User: The target is Translation elongation factor EFTu-like domain-containing protein: MAEEKKDLGREVGRITHYFDKIGVAVIELSGELKVGDTIVVTSHEKEFEQKVDSIQVEHQQVQQARPGDAVGLKVSQPVKEGDMAYLKQV

The starting nanobody, numbered sequentially like the target, is: EVQLLESGGGEVQPGGSLRLSCAASGFAISDYFTHWYRQAPGKQREWVSTIADDGYILYAESVKGRFTISRDNAKNTLYLQMSSLRAEDTAVYYCARSDGDFDYADVWGQGTLVTVKP

Predicted structure:
Amino acid sequence: MAEEKKDLGREVGRITHYFDKIGVAVIELSGELKVGDTIVVTSHEKEFEQKVDSIQVEHQQVQQARPGDAVGLKVSQPVKEGDMAYLKQV
Amino acid sequence: EVQLLESGGGEVQPGGSLRLSCAASGFAISDYFTHWYRQAPGKQREWVSTIADDGYILYAESVKGRFTISRDNAKNTLYLQMSSLRAEDTAVYYCARSDGDFDYADVWGQGTLVTVKP
Repeated sequence: MAEEKKDLGREVGRITHYFDKIGVAVIELSGELKVGDTIVVTSHEKEFEQKVDSIQVEHQQVQQARPGDAVGLKVSQPVKEGDMAYLKQV
Repeated sequence: EVQLLESGGGEVQPGGSLRLSCAASGFAISDYFTHWYRQAPGKQREWVSTIADDGYILYAESVKGRFTISRDNAKNTLYLQMSSLRAEDTAVYYCARSDGDFDYADVWGQGTLVTVKP
């Protein structure tokens, strides 16, 4: 039925790839993301939160990215395609 | 010892196609991220496409649907198949290698010129 929000914040994107050697996730954004934001990354079996220290769009460092962008983002724990990212409320 | 050598550039009419090659020596192309970049006269070098060491492929929005990156690990060669070429695709095309850092490439080829006639 309708699900309760888990206090994860606003959905900001979906993981589309993970480069495990360098710890970088590719995220297709559905919401705005800025350097300094805190995100929660979640899957069926785990979740973790982290600060966004850098964002890359088309191999360039940016301070913010918009819905529809594919961004590269270092993540503190391994992720998989299909994991979701949420912008934690400030 | 570590080298990248591009070939396949030339003149082409709008709507035409070209295939660029990049022969690598001194390292196995499958162990690195490999990229195509381009630089038009008077402009900054811009990223075109990447194939990661694990085979994941990325394209700049400006070339999606028209360009295809690929590699042949047995020949140690990176390719860029370009189609539906436009005047704005005129540039010197470079292949490059990085060990996974999207902001930095440590080996560059000399470039091959692609000219799309107006």

Reply: All structures and changes in binding discussed here are predictions, not measurements.

User: What does His35Leu/Asp101Leu do to the binder?

Reply: His35 in CDR1 only grazes target His59, and Asp101 in CDR3 has no steady contact. The design ranks better and becomes the parent. Both leucines pack against target His59, and the Leu101 backbone hydrogen-bonds to target Gln56. Binder Phe102 gains packing on target Val24, Gly72 and Leu73, while binder Asp103 loses its bond to Gln56. Nonpolar cover around the histidine ring probably helps, though neither mutation can be credited alone.

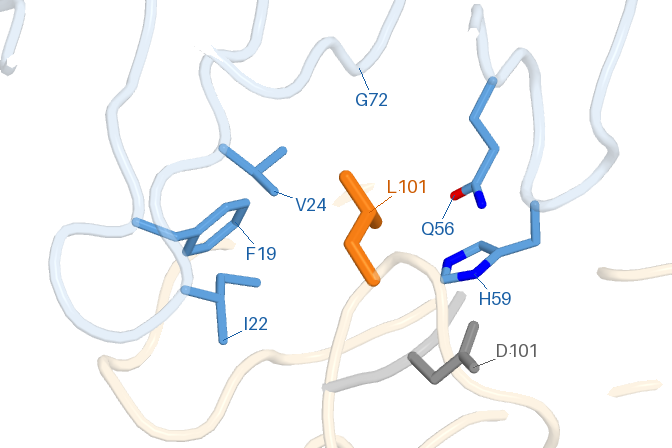
Asp101Leu is shown near target Phe19, Gln56 and His59, with the old binder laid onto the new pose, the old side chain gray, the new one orange and target residues blue. The close-ups each come from a single predicted structure, whose polar contacts are dashed; only those that persist from model to model count as bonds in the text.

User: What about Leu35His/Phe102Leu?

Reply: Leu35 rests on target His59, and Phe102 in CDR3 lies against target Val24, Gln56, Gly72 and Leu73. The ranking is about the same, so the parent stays. His35 scarcely reaches His59, and binder Thr50 loses its hold on that residue. Leu102 keeps most of the phenylalanine's packing and adds a backbone hydrogen bond to Gln56, so a loss and a gain may cancel.

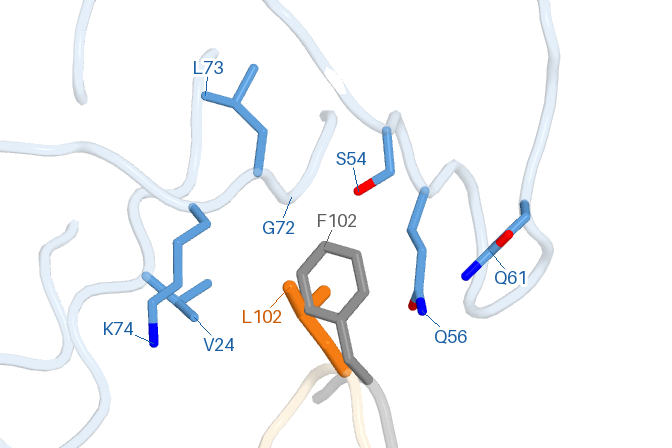
Phe102Leu is shown with target Val24, Gln56, Gly72 and Leu73.

User: How does Asp54Gln/Tyr56His fare?

Reply: In CDR2, Asp54 hydrogen-bonds to target His17 and packs against target Phe19, while Tyr56 leans on both. The design ranks far worse and is dropped. No reliable pose emerges, so it is only an inference that this target strand prefers the short acid, the larger ring or both.

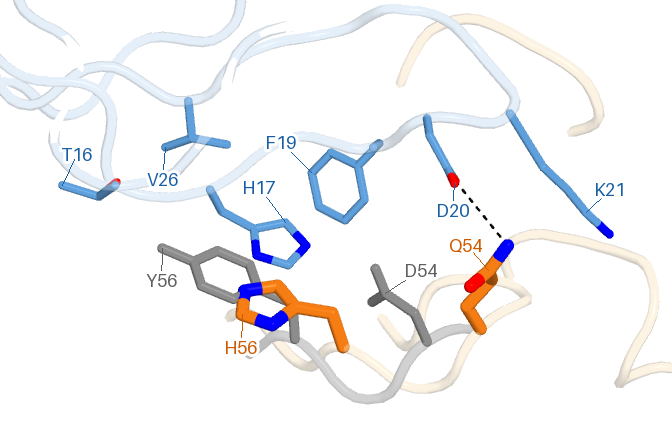
Asp54Gln/Tyr56His is shown beside target His17, Phe19 and Val26.

User: And Asp54Ser/Phe102Leu?

Reply: Asp54 meets target His17 and Phe19, and Phe102 covers the patch around target Val24. Predicted affinity is far lower, and the parent is kept. The binder cannot be placed with confidence. Since Phe102Leu has already appeared in a design that holds level, suspicion falls on the loss of Asp54.

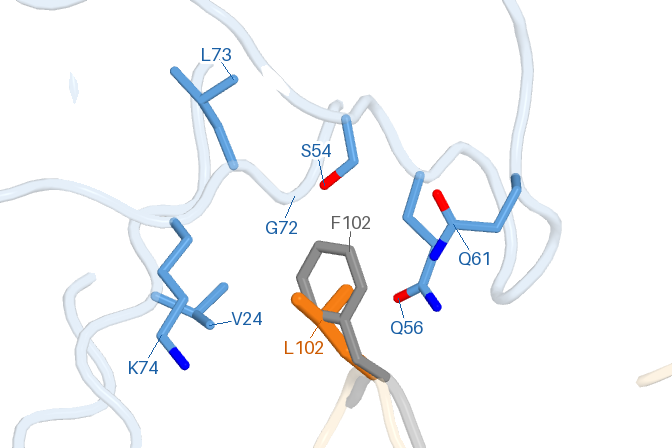
Phe102Leu appears among target Val24, Gln56 and Gly72.

User: What happens with Asp54Thr/Gly100Asp?

Reply: Asp54 bonds to target His17, and Gly100 in CDR3 just brushes target Ile22. This design comes out behind in the prediction and is set aside. Its pose is too uncertain to read contacts from. Removing the aspartate from His17 or putting a charge near the nonpolar Ile22 could each be costly.

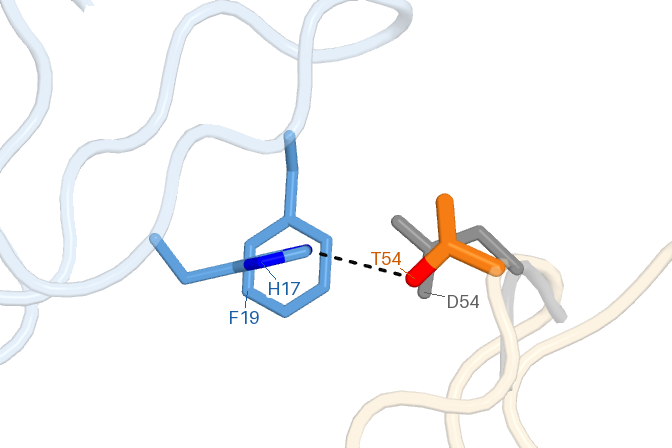
Asp54Thr is shown next to target His17 and Phe19.

User: What does Asp53Tyr do on its own?

Reply: Asp53 in CDR2 forms a salt bridge with target Lys21. The mutation is computed to be favorable and is carried forward. Tyr53 packs against target Phe19 and Lys21 and hydrogen-bonds to the backbone of target Asp20 and Lys21, while binder Phe33 gains contact with target Ile22. A salt bridge on a protein surface often contributes little because water competes for both charges. A ring that covers this loop and also bonds to it probably offers more.

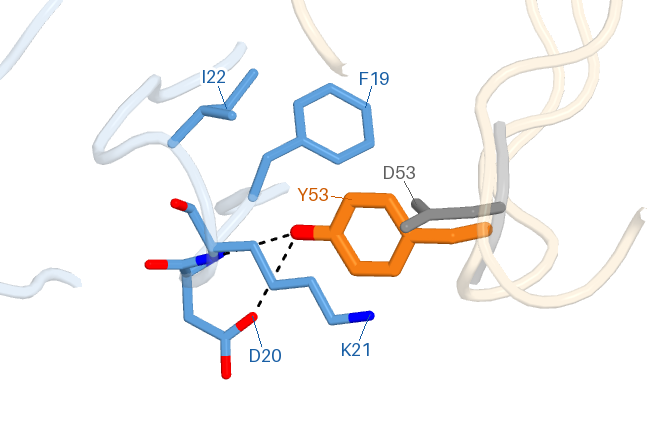
Asp53Tyr is shown with target Phe19, Asp20, Lys21 and Ile22.

User: How about Gly100Lys/Phe102Gln?

Reply: Gly100 lies at the edge of target Ile22, and in this parent Phe102 packs against target Val24 and Gln56. Predicted affinity is essentially unchanged, and neither mutation is kept. Lys100 finds no steady partner, while Gln102 holds on to Gln56 but not Val24. An aromatic ring seems dispensable at binder position 102.

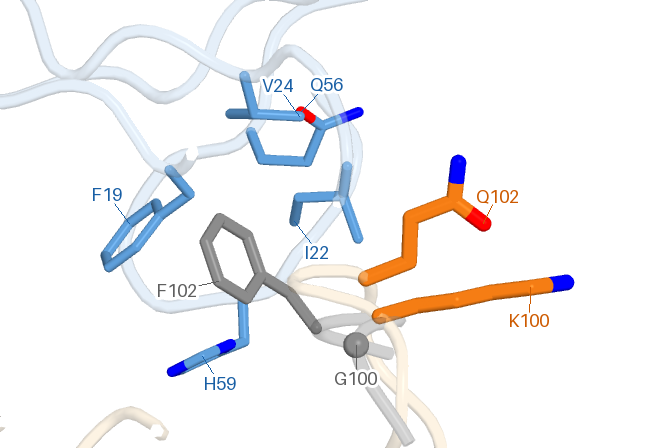
Gly100Lys/Phe102Gln is drawn near target Ile22, Val24 and Gln56.

User: What comes of Leu58Met/Phe102Leu?

Reply: Leu58 in CDR2 makes only glancing contact with target His59, and Phe102 sits on target Val24 and Gln56. The design comes out ahead in the prediction and is the new parent. Met58 skims target Phe19 and His59. Leu102 keeps the packing and adds backbone hydrogen bonds to target Gln56 and Gln61. The smaller side chain may let the loop settle closer, although a contribution from Met58 cannot be excluded.

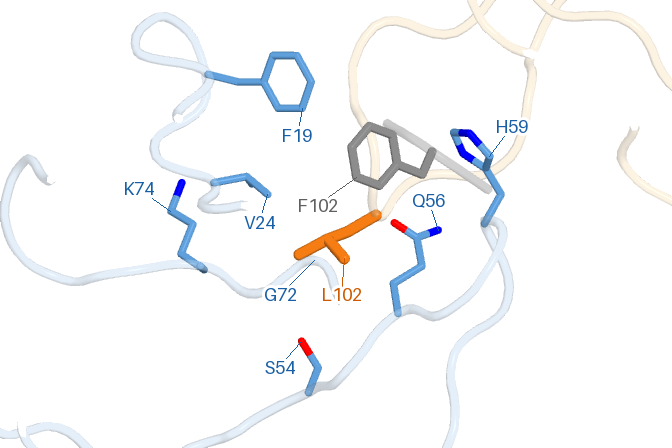
Phe102Leu is shown alongside target Val24, Gln56 and His59.

User: What about Asp54Asn/Leu102Asn?

Reply: Asp54 bonds to target His17 and touches target Phe19, while Leu102 rests on target Val24 and Gln56. The pair is computed to be strongly unfavorable and is discarded. There is no dependable pose to inspect. Asparagine has nearly the shape of aspartate, so the negative charge may matter beside His17, but a short polar side chain facing Val24 could share the blame.

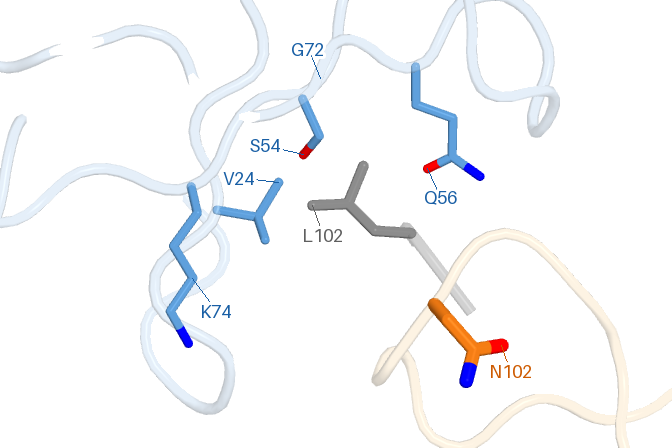
Leu102Asn is shown near target Val24, Gln56 and Gly72, with the variant laid onto the earlier design's pose.

User: What if Leu35His is made alone?

Reply: Leu35 packs against target His59. The reversion ranks worse, so leucine stays. His35 hardly meets His59, binder Thr50 stops packing there, and binder Tyr53 loses its bond to the backbone of target Asp20. This isolates a benefit of Leu35, probably a snugger fit against the ring. It also fits the idea that Phe102Leu offsets this loss in Leu35His/Phe102Leu.

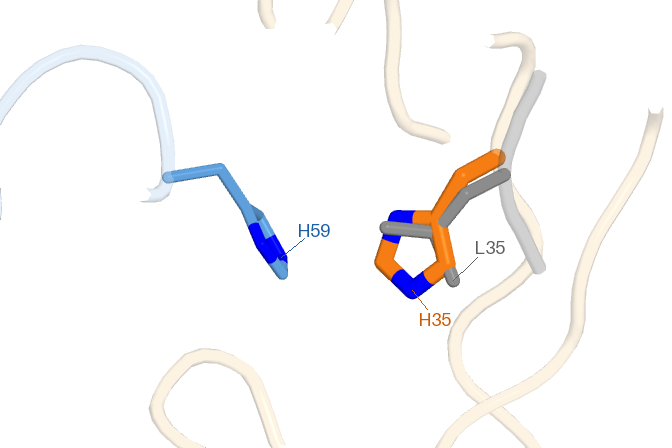
Leu35His is shown beside target His59.

User: How does Ala28Leu/Tyr53Asp compare?

Reply: Ala28 in CDR1 has no lasting contact with the target. Tyr53 covers target Phe19 and Lys21 and hydrogen-bonds to target Asp20 and Lys21. Predicted affinity is much lower, and the parent stands. Leu28 finds no partner either, and Asp53 only grazes Lys21, without the salt bridge it makes in the starting design. Losing the tyrosine's packing and hydrogen bonds is the likeliest cause.

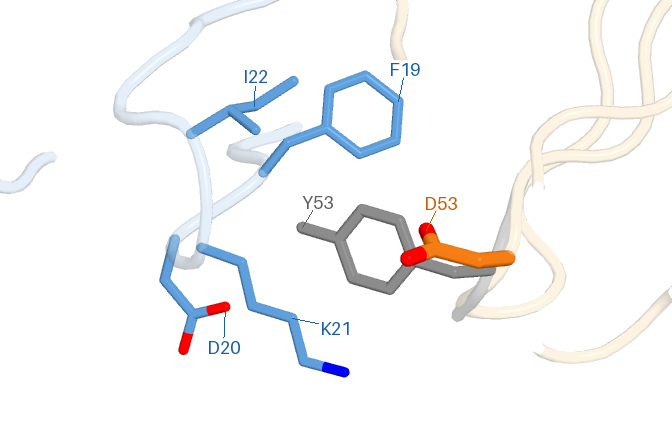
Tyr53Asp is drawn with target Phe19, Asp20 and Lys21.

User: What does Leu101Thr/Leu102Val do?

Reply: Leu101 packs against target Phe19, Val24 and His59, and Leu102 against target Val24 and Gln56. Both also make backbone hydrogen bonds to the target. The design comes out level in the prediction and is not adopted. Thr101 rests on target Ile22 instead, Val102 just brushes Gln56, and binder Glu61 loses its backbone bond to target Glu58. The contacts do not explain why these losses cost so little, but the result suggests that CDR3 can sit in more than one way.

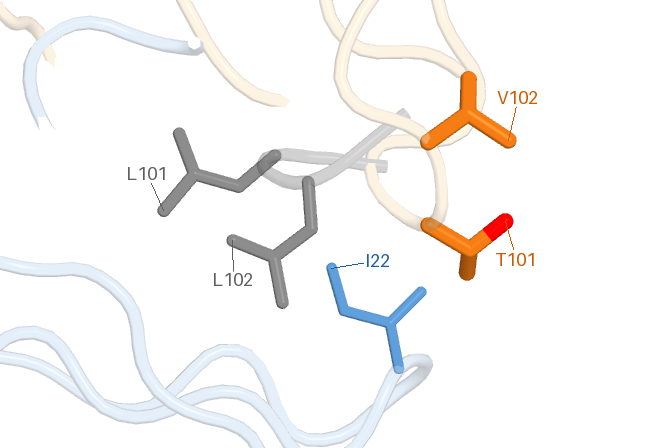
Leu101Thr/Leu102Val is shown near target Ile22, with the old binder laid onto the new pose.

User: And Leu35His/Leu102Phe?

Reply: Leu35 lies against target His59, while Leu102 meets target Val24 and bonds through its backbone to target Gln56 and Gln61. The design ranks worse, so both leucines remain. Phe102 reaches target Gly72 and Leu73 but lacks those backbone bonds. His35 does pack against His59 here, and binder Tyr37 gains a hydrogen bond to it, yet binder Thr50 and Leu101 both stop packing there. The new contacts apparently do not repay the lost ones. Because Leu35His is unfavorable alone, any separate cost of Phe102 is unclear.

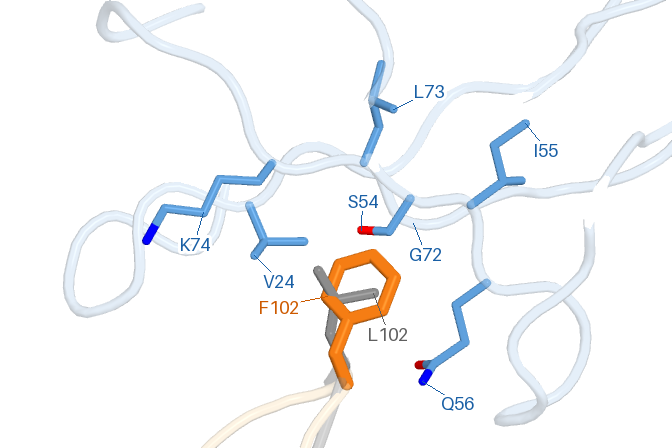
Leu102Phe appears among target Val24, Gln56, Gly72 and Leu73.

User: What happens with Leu35Phe/Thr50Gln?

Reply: Leu35 and the CDR2 residue Thr50 both pack against target His59, and Thr50 also hydrogen-bonds to it. The combination is computed to be unfavorable and is dropped. Phe35 and Gln50 keep those contacts, and binder Met58 gains packing on target Val26. However, binder Leu101 loses its packing on His59 and its backbone bonds to target Gln56 and His59. Extra bulk around the histidine may crowd CDR3 away.

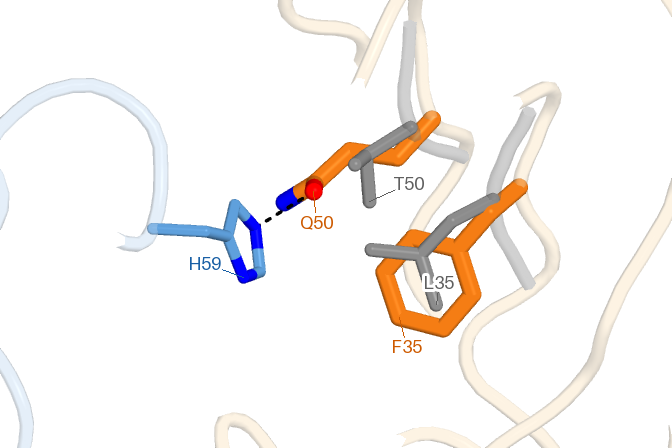
Leu35Phe/Thr50Gln is shown around target His59.

User: How about Ile29Val?

Reply: Ile29 in CDR1 makes no consistent contact with the target. Predicted affinity hardly moves, and the parent is retained. Val29 has no steady partner either, and although binder Leu101 loses a backbone bond to target His59, the ranking does not register it. Trimming one carbon outside the interface probably changes little.

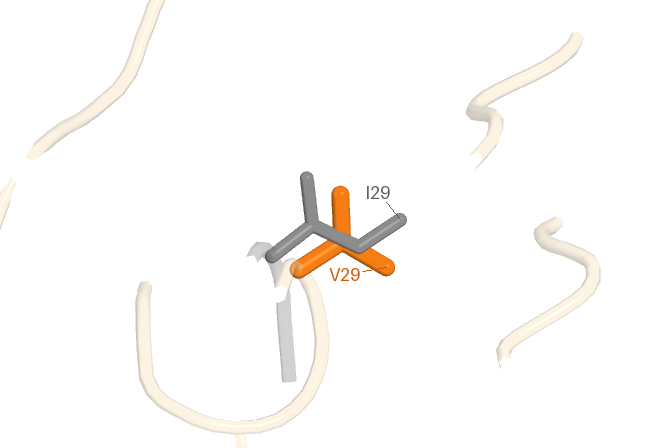
Ile29Val is shown with no target residue near enough to draw.

User: What comes of Thr50Arg/Tyr53Phe?

Reply: Thr50 packs against and bonds to target His59, while Tyr53 lies on target Phe19 and Lys21 and bonds to the loop at target Asp20 and Lys21. The design comes out far behind in the prediction and is not kept. Phe53 preserves the packing but, with no hydroxyl, makes none of the hydrogen bonds. Arg50 bonds to target Gln56 and His59 without packing on the histidine. Binder Leu101 also lets go of His59, and binder Leu102 leaves target Val24. The missing hydroxyl, a long charged side chain disturbing CDR3, or both could be responsible.

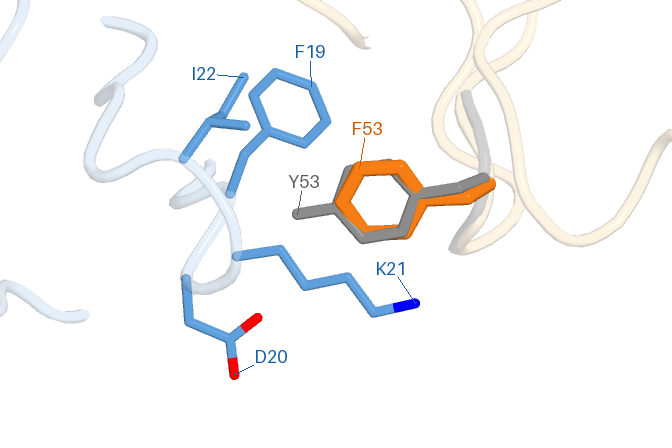
Tyr53Phe is shown with target Phe19, Asp20 and Lys21.

User: How does Ala52Val/Tyr53Asp fare?

Reply: Ala52 in CDR2 sits against target Phe19, and Tyr53 spans target Phe19, Asp20 and Lys21. This design ranks far worse, leaving the parent in place. Its pose is too uncertain to describe. Tyr53Asp undoes a favorable mutation and probably accounts for much of the drop. A branched valine might also fit poorly against Phe19, but this design cannot show that.

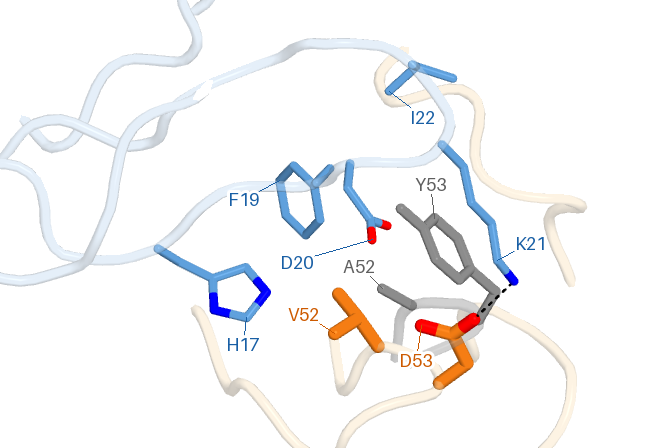
Ala52Val/Tyr53Asp is drawn beside target His17, Phe19, Asp20 and Lys21.

User: What about Asp54Ser/Gly100Ala?

Reply: Asp54 bonds to target His17 and packs against target Phe19, and Gly100 skims target Ile22. Predicted affinity is lower, so the parent stays. Ser54 keeps the hydrogen bond but not the packing, and Ala100 has no steady contact. Binder Tyr56 gains target Val26 and binder Asp103 gains target His59, while binder Leu101 and Leu102 both come off target Val24. A hydrogen bond alone may not replace the aspartate, though the alanine could also be reshaping CDR3.

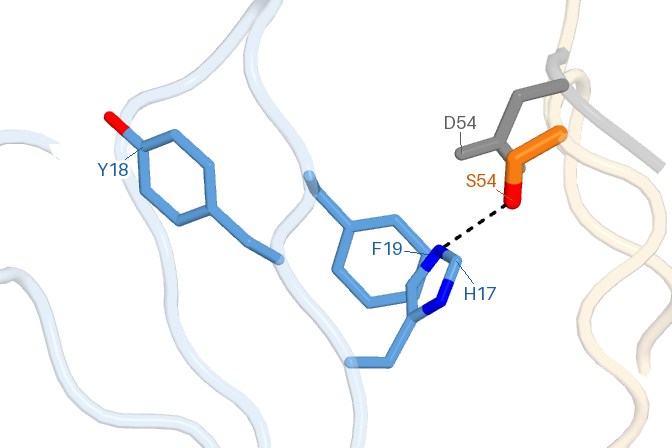
Asp54Ser is shown next to target His17, Tyr18 and Phe19.

User: What does Tyr56Ser/Met58Gln do?

Reply: Tyr56 leans on target His17 and Phe19, and Met58 lightly touches target Phe19 and His59. The mutations are computed to be highly unfavorable and are set aside. Ser56 still reaches His17 and Gln58 grazes His59, but neither meets Phe19. Binder Glu61 and Leu101 also lose backbone bonds to target Glu58 and His59, respectively. Uncovering Phe19 is the probable cause, more likely through the lost tyrosine ring than through the loosely touching methionine.

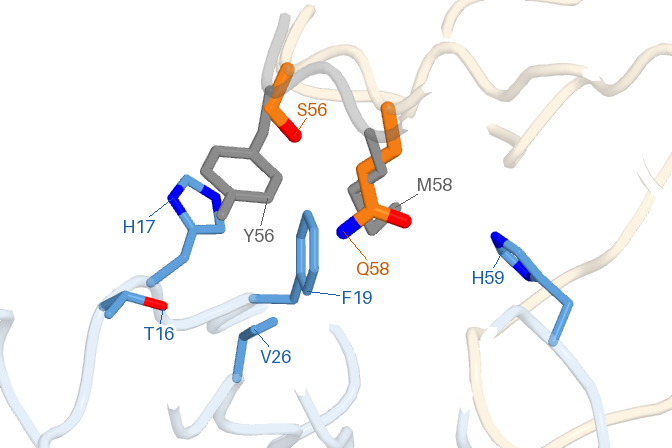
Tyr56Ser/Met58Gln is shown near target His17, Phe19, Val26 and His59.

User: Which design ranks best overall?

Reply: It is the parent carrying His35Leu/Asp53Tyr/Leu58Met/Asp101Leu/Phe102Leu. It ranks far better than the starting nanobody, and its interface is predicted with moderate confidence. Its sequence is: EVQLLESGGGEVQPGGSLRLSCAASGFAISDYFTLWYRQAPGKQREWVSTIAYDGYIMYAESVKGRFTISRDNAKNTLYLQMSSLRAEDTAVYYCARSDGLLDYADVWGQGTLVTVKP

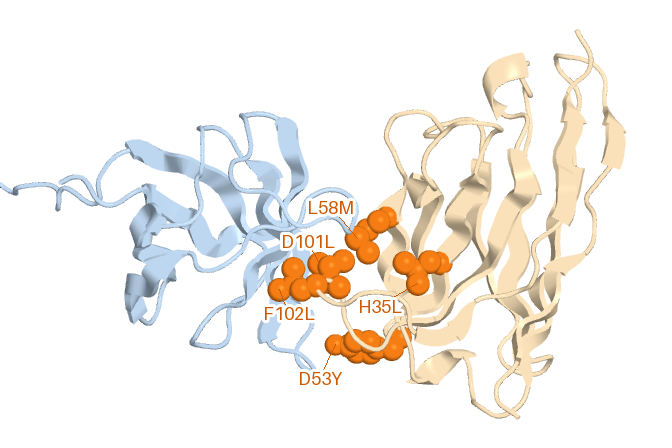
The whole final complex is shown with the target pale blue, the binder pale orange and the side chains that differ from the start as orange spheres.

User: What does this target want from a binder?

Reply: The predictions favor close cover of two target rings, Phe19 and His59, with hydrogen bonds around them. Binder Phe33, Ala52, Tyr53, Asp54 and Tyr56 surround Phe19. Position 53 does best with tyrosine, which both packs and bonds to the loop at target Asp20 and Lys21. Beside target His17, aspartate is favored at binder position 54 and tyrosine at 56. Every design replacing either ranks worse, although each also carries a second mutation.

Target His59 is held by binder Leu35, Trp47, Thr50 and Leu101. Leucine outranks histidine at 35, and the small threonine appears to suit 50. CDR3 is more forgiving: leucines at 101 and 102 cover target Val24 and offer their backbone to target Gln56, but a threonine and valine pair ranks about as well.

The predictions argue against returning to aspartate at binder position 53, giving up the acid at 54, shrinking the ring at 56, or crowding target His59 with bulkier side chains at 35 and 50. They show no gain from the mutations tried at binder positions 28, 29 and 100, which make little or no contact.